# Editing an antibody Fv against a cupin domain protein

The site on this cupin domain-containing protein from Nitrososphaerota mixes hydrophobic side chains, polar loops and charges of both signs. A binder has to cover the greasy patches without leaving buried polar groups unpaired. All structures and binding effects described here are computed, not measured.

Target sequence: MGVKVWRWGSKEWKDVDEGIRRKVVATVEGCMIAVYEIKKGAKVPMHNHPEMQMGVIIEGKGMFRTGGGDVTLVKGDSYSLDSGEYHEFEALEDCIVVDLFIPAREDFKKEVKEPDLII

Starting Fv: VH: EVQLVESGGGLVQPGRSLTLSCGASGFTFRSNIMHWVRQAPGKGLEWVSGITAYTGKTGYADSVKGRFIISRDNAKNSLYLHMRSLTAEDTALYYCAKIKYGYESSGGFFAYWGQGTLVTVSS VL: QSVLTQPPSVSAAPGQKVAISCSGSTSDLELVPFSWYQQFPGTAPKLLLYDNNKRPSGIPDRFSGSKSGTSATLGITGLQTGDEAVYFCSTVDLKSQYILFGGGTKLTVL

A model of the two together, with the target as the first chain:
């Protein structure tokens, strides 16, 4: 009972690629929150995964490329990607992006940590 | 150990229907994207249909769209292919196949295949 | 719709090397990974390479892969008679999400 808290400052960044790092912020049964920092000009290349994904651009401007076409997103914009949907993201400015995975990304399991506080 | 076992193949006349089954074990079935891939005798591989994890969205090759229905029963760890209006061009060995994703891979790949079940459509 | 084209057959002597090509028909194939499958007579396909050049556990390093633009290449060195099989390339048609297979290449080891 109560709230489970994952403190931002206690989580480590993982370098994913040049100009791209992520922090798996919180995980519960059935979903995962991760934060990406993506430097201007860096690209999370075309890929897919079985987990559904929703996200929001917290800072910056970026472009998604999918089979359905390209779309530019700015601060405050949200998006979703179905299970198995191929997608690529390019930062047109320095970006901070929050992603929610449903269910939790299987390949990110080793980055999962226990809550810092349970109230 | 992942196992995929197809069944339900046989000899059928053109215009008839057939349902293929694939029993799955050794993995969490509901969390996996599943596919049917077929191979006509002496020919190459042809993707037939796929069904996503969780939401169960389906896709079909143009050659079978409107005639075939892929489905899954997660409680029974089973994948199905309901085939209607069969023609000689549907004669093939039908494989059940599971997508796997590698750590930080760019996409999924067919890591696991069943033995196949033969469908012969003969007039 | 994207098409993958492979030579129908290739051959070489034991101990030699071969390259099997897979040519894609559309520019979107630059964006997606290729995989390769090995198939012996009477058996199901077996994953040989994924993500263009990665080997799953149990595949020896004499099997290698590369991708250039919309084309992929499977390389096999130190050929053995046991390598005689059909080899398929595969990828996804990004727009339709359909899975694509090449027509297959029969490798004969003479």
């Amino acid at each position: 009972m109560g709230v489970k808290v994952w403190r931002w400052g206690s989580k480590e960044w993982k370098d994913v690629d040049e100009g791209i790092r992520r922090k798996v912020v919180a995980t519960v049964e059935g979903c995962m929150i991760a934060v990406y920092e993506i430097k201007k000009g860096a690209k999370v290349p075309m890929h897919n995964h079985p987990e559904m994904q929703m996200g929001v651009i917290i800072e910056g401007k970026g472009m998604f490329r999918t089979g359905g076409g390209d779309v530019t997103l700015v601060k405050g914009d949200s998006y979703s990607l179905d299970s198995g949907e191929y997608h690529e993201f390019e930062a047109l400015e320095d970006c901070i992006v929050v992603d929610l995975f449903i269910p939790a990304r299987e390949d990110f399991k080793k980055e999962v940590k226990e809550p810092d506080l349970i109230i | 150990e992942v196992q995929l076992v197809e069944s339900g193949g046989g000899l059928v006349q053109p215009g008839r229907s057939l349902t293929l089954s694939c029993g799955a074990s050794g993995f969490t079935f509901r969390s996996n994207i599943m596919h049917w891939v077929r191979q006509a005798p002496g020919k190459g591989l042809e993707w037939v249909s796929g069904i996503t994890a969780y939401t169960g969205k389906t896709g079909y090759a143009d050659s079978v769209k409107g005639r075939f229905i892929i489905s899954r029963d997660n409680a029974k760890n089973s994948l199905y292919l309901h085939m209607r209006s069969l023609t000689a061009e549907d004669t093939a060995l039908y494989y059940c196949a599971k997508i796997k994703y590698g750590y930080e891979s760019s996409g999924g790949f067919f890591a696991y295949w069943g033995q196949g079940t033969l469908v012969t459509v003969s007039s | 719709q994207s098409v993958l084209t492979q030579p129908p057959s290739v051959s070489a002597a034991p101990g030699q090397k071969v390259a099997i090509s897979c040519s894609g028909s559309t520019s979107d194939l630059e964006l997606v990974p290729f995989s390769w499958y090995q198939q012996f007579p009477g058996t199901a396909p077996k994953l040989l390479l994924y993500d263009n050049n990665k080997r799953p556990s149990g595949i020896p390093d004499r099997f290698s892969g590369s991708k250039s633009g919309t084309s992929a290449t499977l390389g096999i060195t130190g050929l053995q008679t046991g390598d005689e099989a059909v080899y398929f390339c595969s990828t996804v048609d990004l727009k339709s999400q359909y899975i694509l297979f090449g027509g297959g290449t029969k490798l004969t080891v003479l």

HC and LC mark the binder's heavy and light chains, and untagged residues belong to the target. Numbering runs sequentially along each chain. Each step edits the template, the best design so far.

## Step 1: HC S105Y and LC L31R/L94F

HC S105 has no stable contact, LC L31 packs against M46, and LC L94 against M46 and Y86. Our model suggests that the three edits enhance recognition of the target, and they enter the template.

HC Y105 now covers V16, V44, P45 and H47, while LC F94 adds T66 and G67. LC R31 forms a salt bridge with E88, though near the like charges of K43 and R65. Broader aromatic packing plausibly helps, but no edit is isolated.

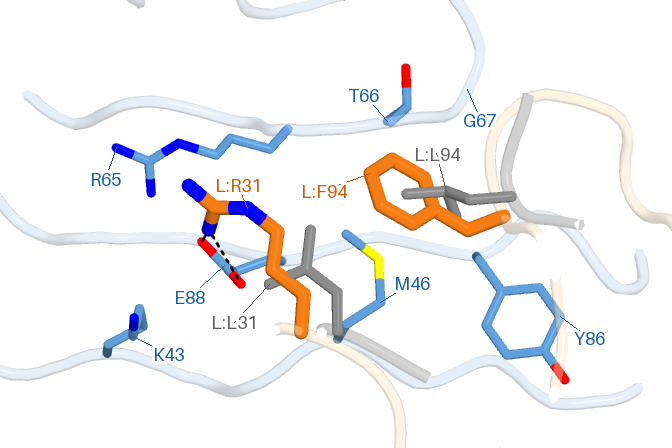
LC L94F/L31R, with old side chains gray, new ones orange, and target residues, including M46, R65, Y86 and E88, blue. The close-ups each come from a single predicted structure, whose polar contacts are dashed; only those that persist from model to model count as bonds in the text.

## Step 2: HC F29V

HC F29, in CDR-H1, makes no lasting target contact. With valine there, the binder is predicted to bind more readily, and the edit is kept.

Valine also stays off the target. HC A53 gains packing with P50 and LC F94 with R65, so the effect may be indirect.

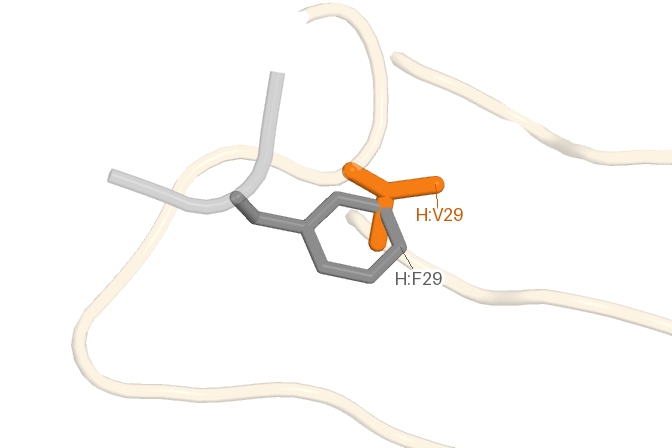
HC F29V, with no target residue close enough to draw.

## Step 3: HC G107L and LC K95R

HC G107 makes a backbone hydrogen bond to Y86, and LC K95 rests against G67. In our computational screen, the pair is predicted to strengthen binding, and both carry forward.

HC L107 packs against H47 and Y86. LC R95 hydrogen-bonds to the T66 backbone and pairs with D70. Together these gains appear to outweigh a lost backbone bond between HC S106 and N48.

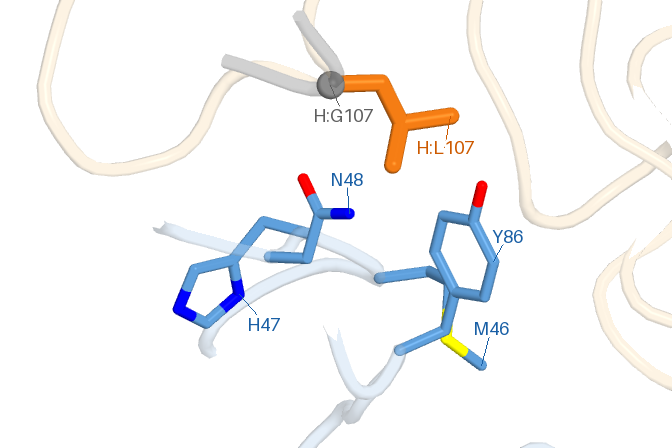
HC G107L beside M46, H47, N48 and Y86.

## Step 4: HC A111L and LC P33Y/Q97G

HC A111 and LC P33 lack stable contacts, while LC Q97 grazes G67, E85 and Y86. Our model suggests that these edits leave recognition about the same, so the template stands.

HC L111 remains off the target, LC Y33 brushes P45, and LC G97 brushes Y86. These contacts are probably too marginal to matter.

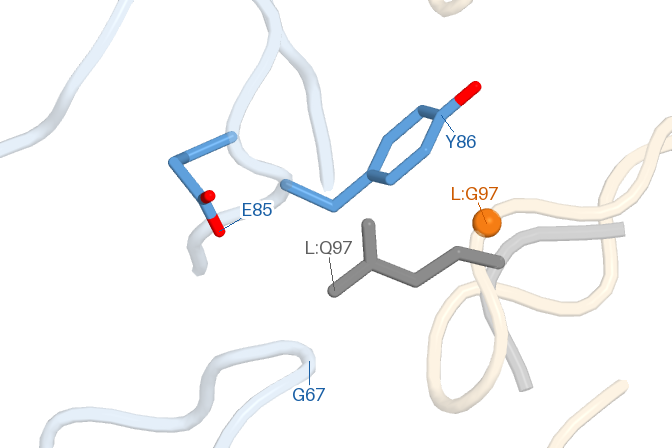
LC Q97G beside G67, E85 and Y86.

## Step 5: HC A53Q/Y105R/S106T/L107I

HC A53 contacts P50 and S83, and HC Y105 covers V16, Y36, V44, P45 and H47. HC S106 skims H47 and N48, while HC L107 meets H47 and Y86. So edited, the binder is predicted to bind far less readily, and the set is dropped.

HC R105 gains a salt bridge with D17 but leaves Y36 and H47. HC Q53 trades the S83 hydrogen bond for one to the P50 backbone. HC T106 bonds to N48 as HC Y101 loses its bond there, and HC I107 keeps leucine's partners. Placing a charge on a largely hydrophobic patch is one plausible cost.

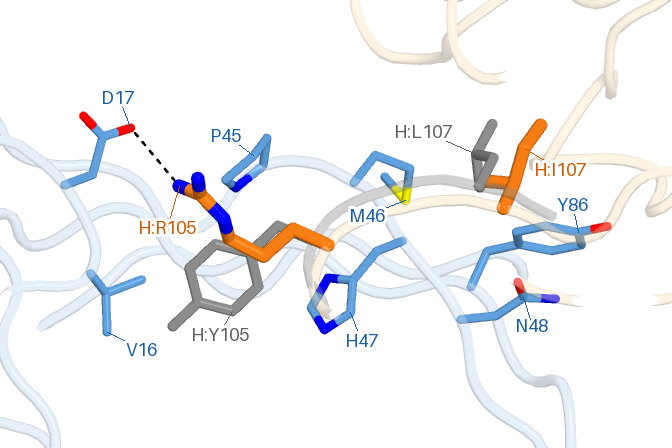
HC Y105R/L107I beside V16, D17, P45, H47 and Y86.

## Step 6: LC Q97G

LC Q97 lightly touches G67, E85 and Y86. In our screen, this edit alone is predicted to leave binding essentially unchanged, and it is not kept.

Glycine retains only a glancing contact with Y86, suggesting that the glutamine side chain contributes little.

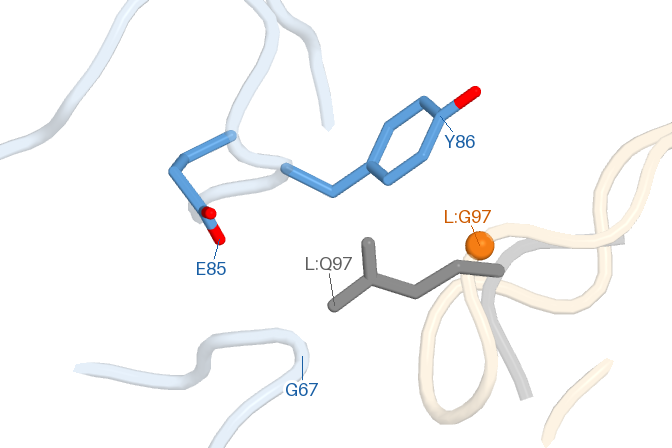
LC Q97G with G67, E85 and Y86.

## Step 7: HC I33Y/E104W and LC R95Q

HC I33 packs against P50, HC E104 pairs with R22 and touches F108, and LC R95 holds T66 and D70. Our model suggests that these edits greatly hinder recognition, and the template stays.

HC W104 spreads across V16, I20, R22, Y36, V44 and F108, but HC Y33 and LC Q95 make only faint contact. The added bulk apparently fails to repay the lost P50 packing and the salt bridges to R22 and D70.

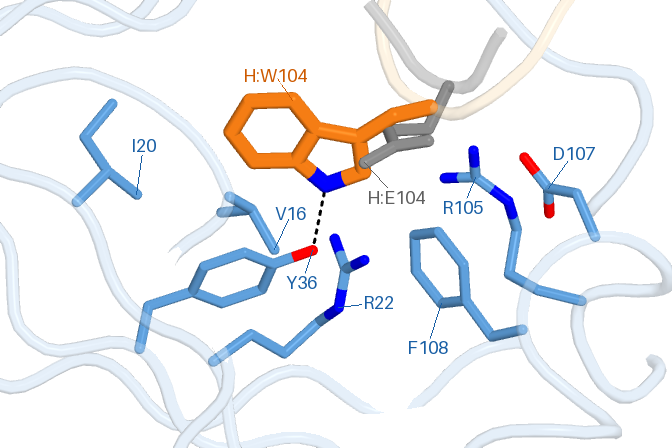
HC E104W among V16, I20, R22, Y36 and F108.

## Step 8: LC R31P

LC R31 pairs with E88 and lies against R65. With proline there, the binder is predicted to bind less readily, so arginine stays.

LC P31 packs against M46 and R65 without the salt bridge, and HC E104 loses F108. The cost may come from proline constraining CDR-L1 rather than from the missing charge.

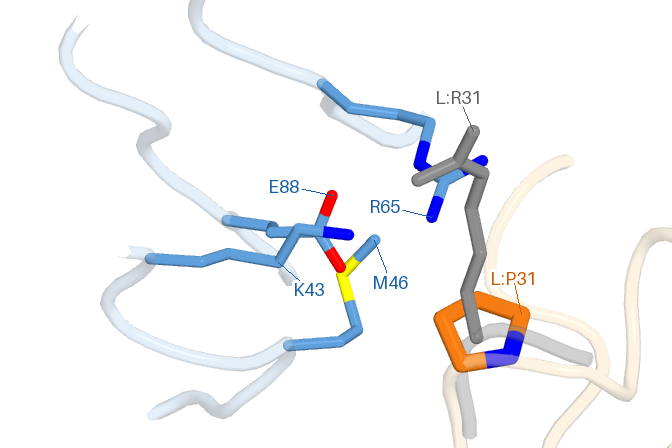
LC R31P near K43, M46, R65 and E88.

## Step 9: HC G102E and LC V92I/R95K

HC G102 has no stable contact, LC V92 meets Y86, and LC R95 engages T66 and D70. In our screen, the set is predicted to weaken binding and is discarded.

HC E102 finds no partner, LC I92 still meets Y86, and LC K95 merely grazes G67. Lysine seemingly cannot span both partners as arginine's guanidinium does, though the other edits may share the blame.

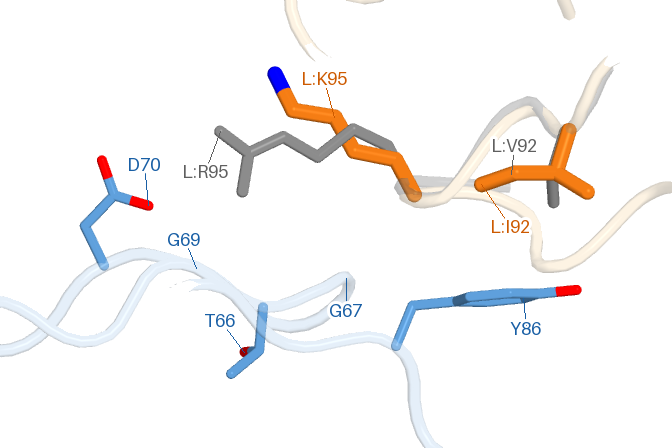
LC R95K/V92I near T66, G67, D70 and Y86.

## Step 10: HC S31E and LC P33Y

HC S31 skims P50, and LC P33 has no steady partner. Our model suggests that the pair has little effect on recognition, and the template is unchanged.

HC E31 and LC Y33 only brush P50 and P45, respectively, consistent with tolerant positions at the rim.

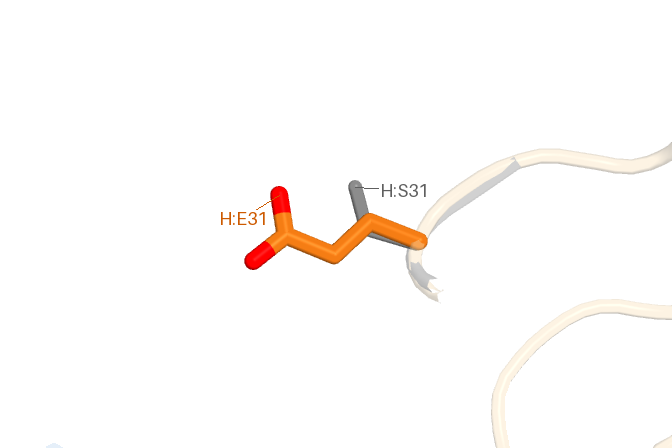
HC S31E, with no target residue near enough to show.

## Step 11: HC Y54L/Y101L/E104S/S106Y

HC Y54 covers P50 and P103, while HC Y101 hydrogen-bonds to N48 and lies along N48, H49 and P50. HC E104 engages R22 and F108, and HC S106 skims H47 and N48. With all four replaced, the binder is predicted to bind far less readily, and none is kept.

HC L54 loses P50, HC L101 loses N48, and HC S104 loses R22 and F108. HC Y106 only grazes H47. The shorter side chains probably remove several anchors at once.

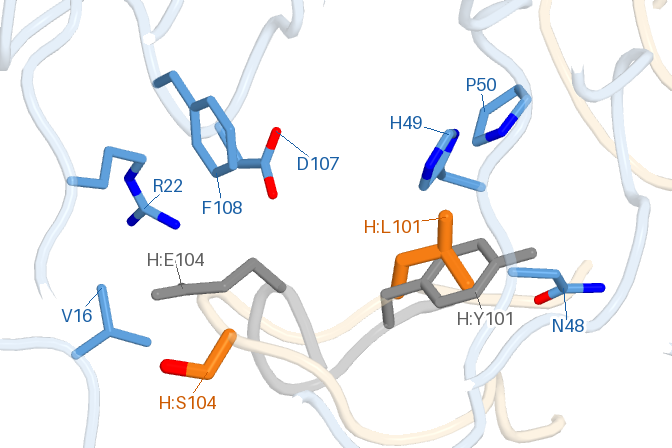
HC E104S/Y101L near R22, N48, H49, P50 and F108.

## Step 12: HC I33V/Y101F and LC R31K/V32I

HC I33 touches P50, HC Y101 bonds to N48, LC R31 pairs with E88, and LC V32 touches M46. In our screen, these edits are predicted to weaken binding sharply, so the template stands.

HC F101 keeps the ring packing but, lacking a hydroxyl, loses the hydrogen bond. HC V33 falls short of P50 and LC K31 misses E88, while LC I32 retains M46. Each edit is conservative, yet the losses may add up.

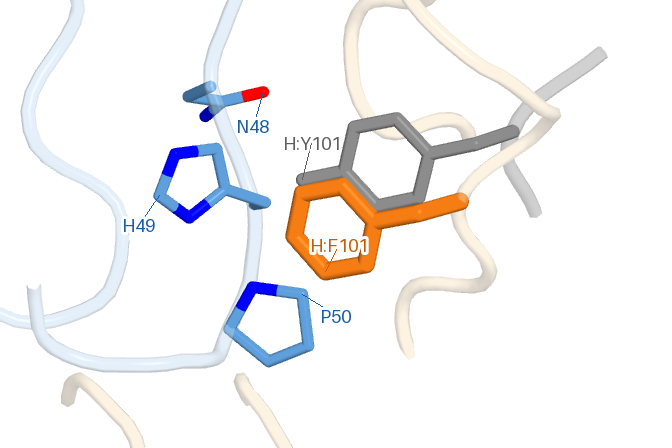
HC Y101F beside N48, H49 and P50.

## Step 13: LC R31S/P33L

LC R31 pairs with E88 close to K43 and R65, while LC P33 lacks stable contact. Our model suggests that these edits leave recognition much as it was, and neither is adopted.

LC S31 brushes M46 and E88, LC L33 stays clear, and HC S106 regains its backbone bond with N48. The E88 salt bridge looks dispensable, perhaps because nearby positive charges offset its benefit.

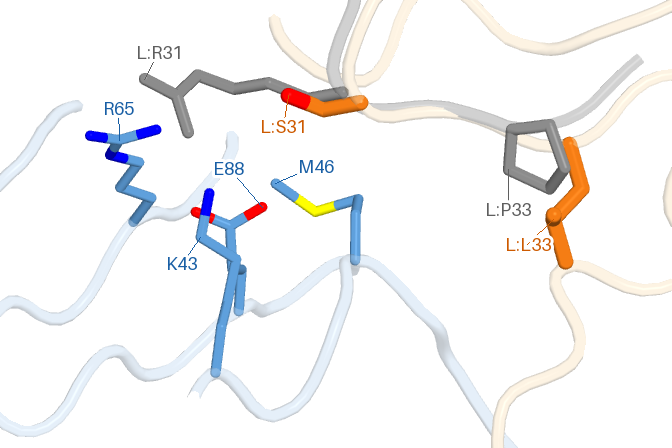
LC R31S/P33L near K43, M46, R65 and E88.

## Step 14: HC I99R/F109Y and LC P33Y/Q97G

HC I99, HC F109 and LC P33 lack steady contacts, and LC Q97 grazes G67, E85 and Y86. With these edits, the binder is predicted to bind more readily, and all four are kept.

No new side chain does more than brush the target, but HC Y103 gains hydrogen bonds to K14 and R22. The LC edits are neutral in earlier steps, so the HC pair may reshape CDR-H3, though the direct contacts do not explain the gain.

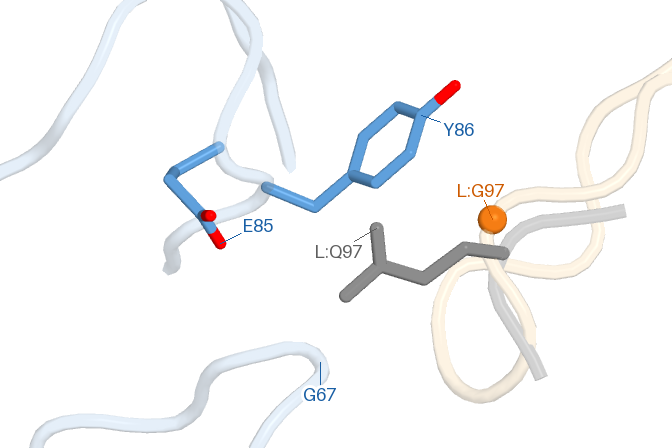
LC Q97G near G67, E85 and Y86.

## The resulting design

The best design combines steps 1, 2, 3 and 14, and its predicted binding is far better than that of the starting Fv.

Final Fv: VH: EVQLVESGGGLVQPGRSLTLSCGASGFTVRSNIMHWVRQAPGKGLEWVSGITAYTGKTGYADSVKGRFIISRDNAKNSLYLHMRSLTAEDTALYYCAKRKYGYEYSLGYFAYWGQGTLVTVSS VL: QSVLTQPPSVSAAPGQKVAISCSGSTSDLERVYFSWYQQFPGTAPKLLLYDNNKRPSGIPDRFSGSKSGTSATLGITGLQTGDEAVYFCSTVDFRSGYILFGGGTKLTVL

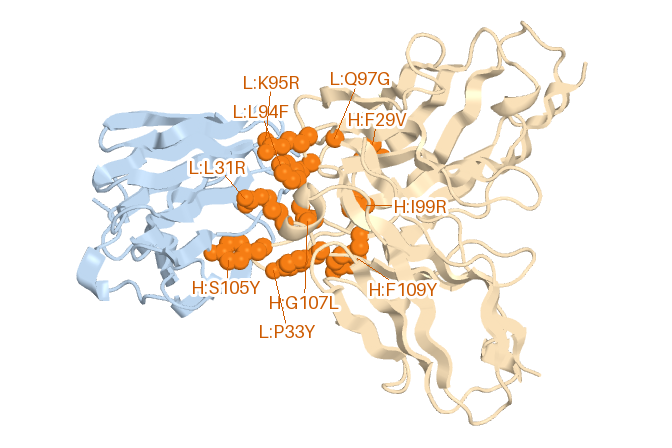
The whole final complex, with the target pale blue, the binder pale orange, and side chains that differ from the start as orange spheres.

## What this target wants

The predictions favor an interface centered on CDR-H3. Tyrosines suit HC 101 along N48 to P50, HC 103 at K14 and R22, and HC 105 over V16, V44, P45 and H47. Glutamate at HC 104 pairs with R22, and leucine at HC 107 covers H47 and Y86.

Around that core, they favor HC I33 and HC Y54 against P50, an aromatic ring at LC 94 by M46 and Y86, and arginine at LC 95 for T66 and D70. Most of these preferences are inferred from grouped edits, whereas HC F29V helps on its own without touching the target.

The predictions disfavor proline at LC 31, and combinations that put a charge at HC 105, replace HC E104 or LC R95, or remove the HC Y101 hydroxyl. Neither extra bulk nor a similar side chain reliably substitutes for those specific contacts.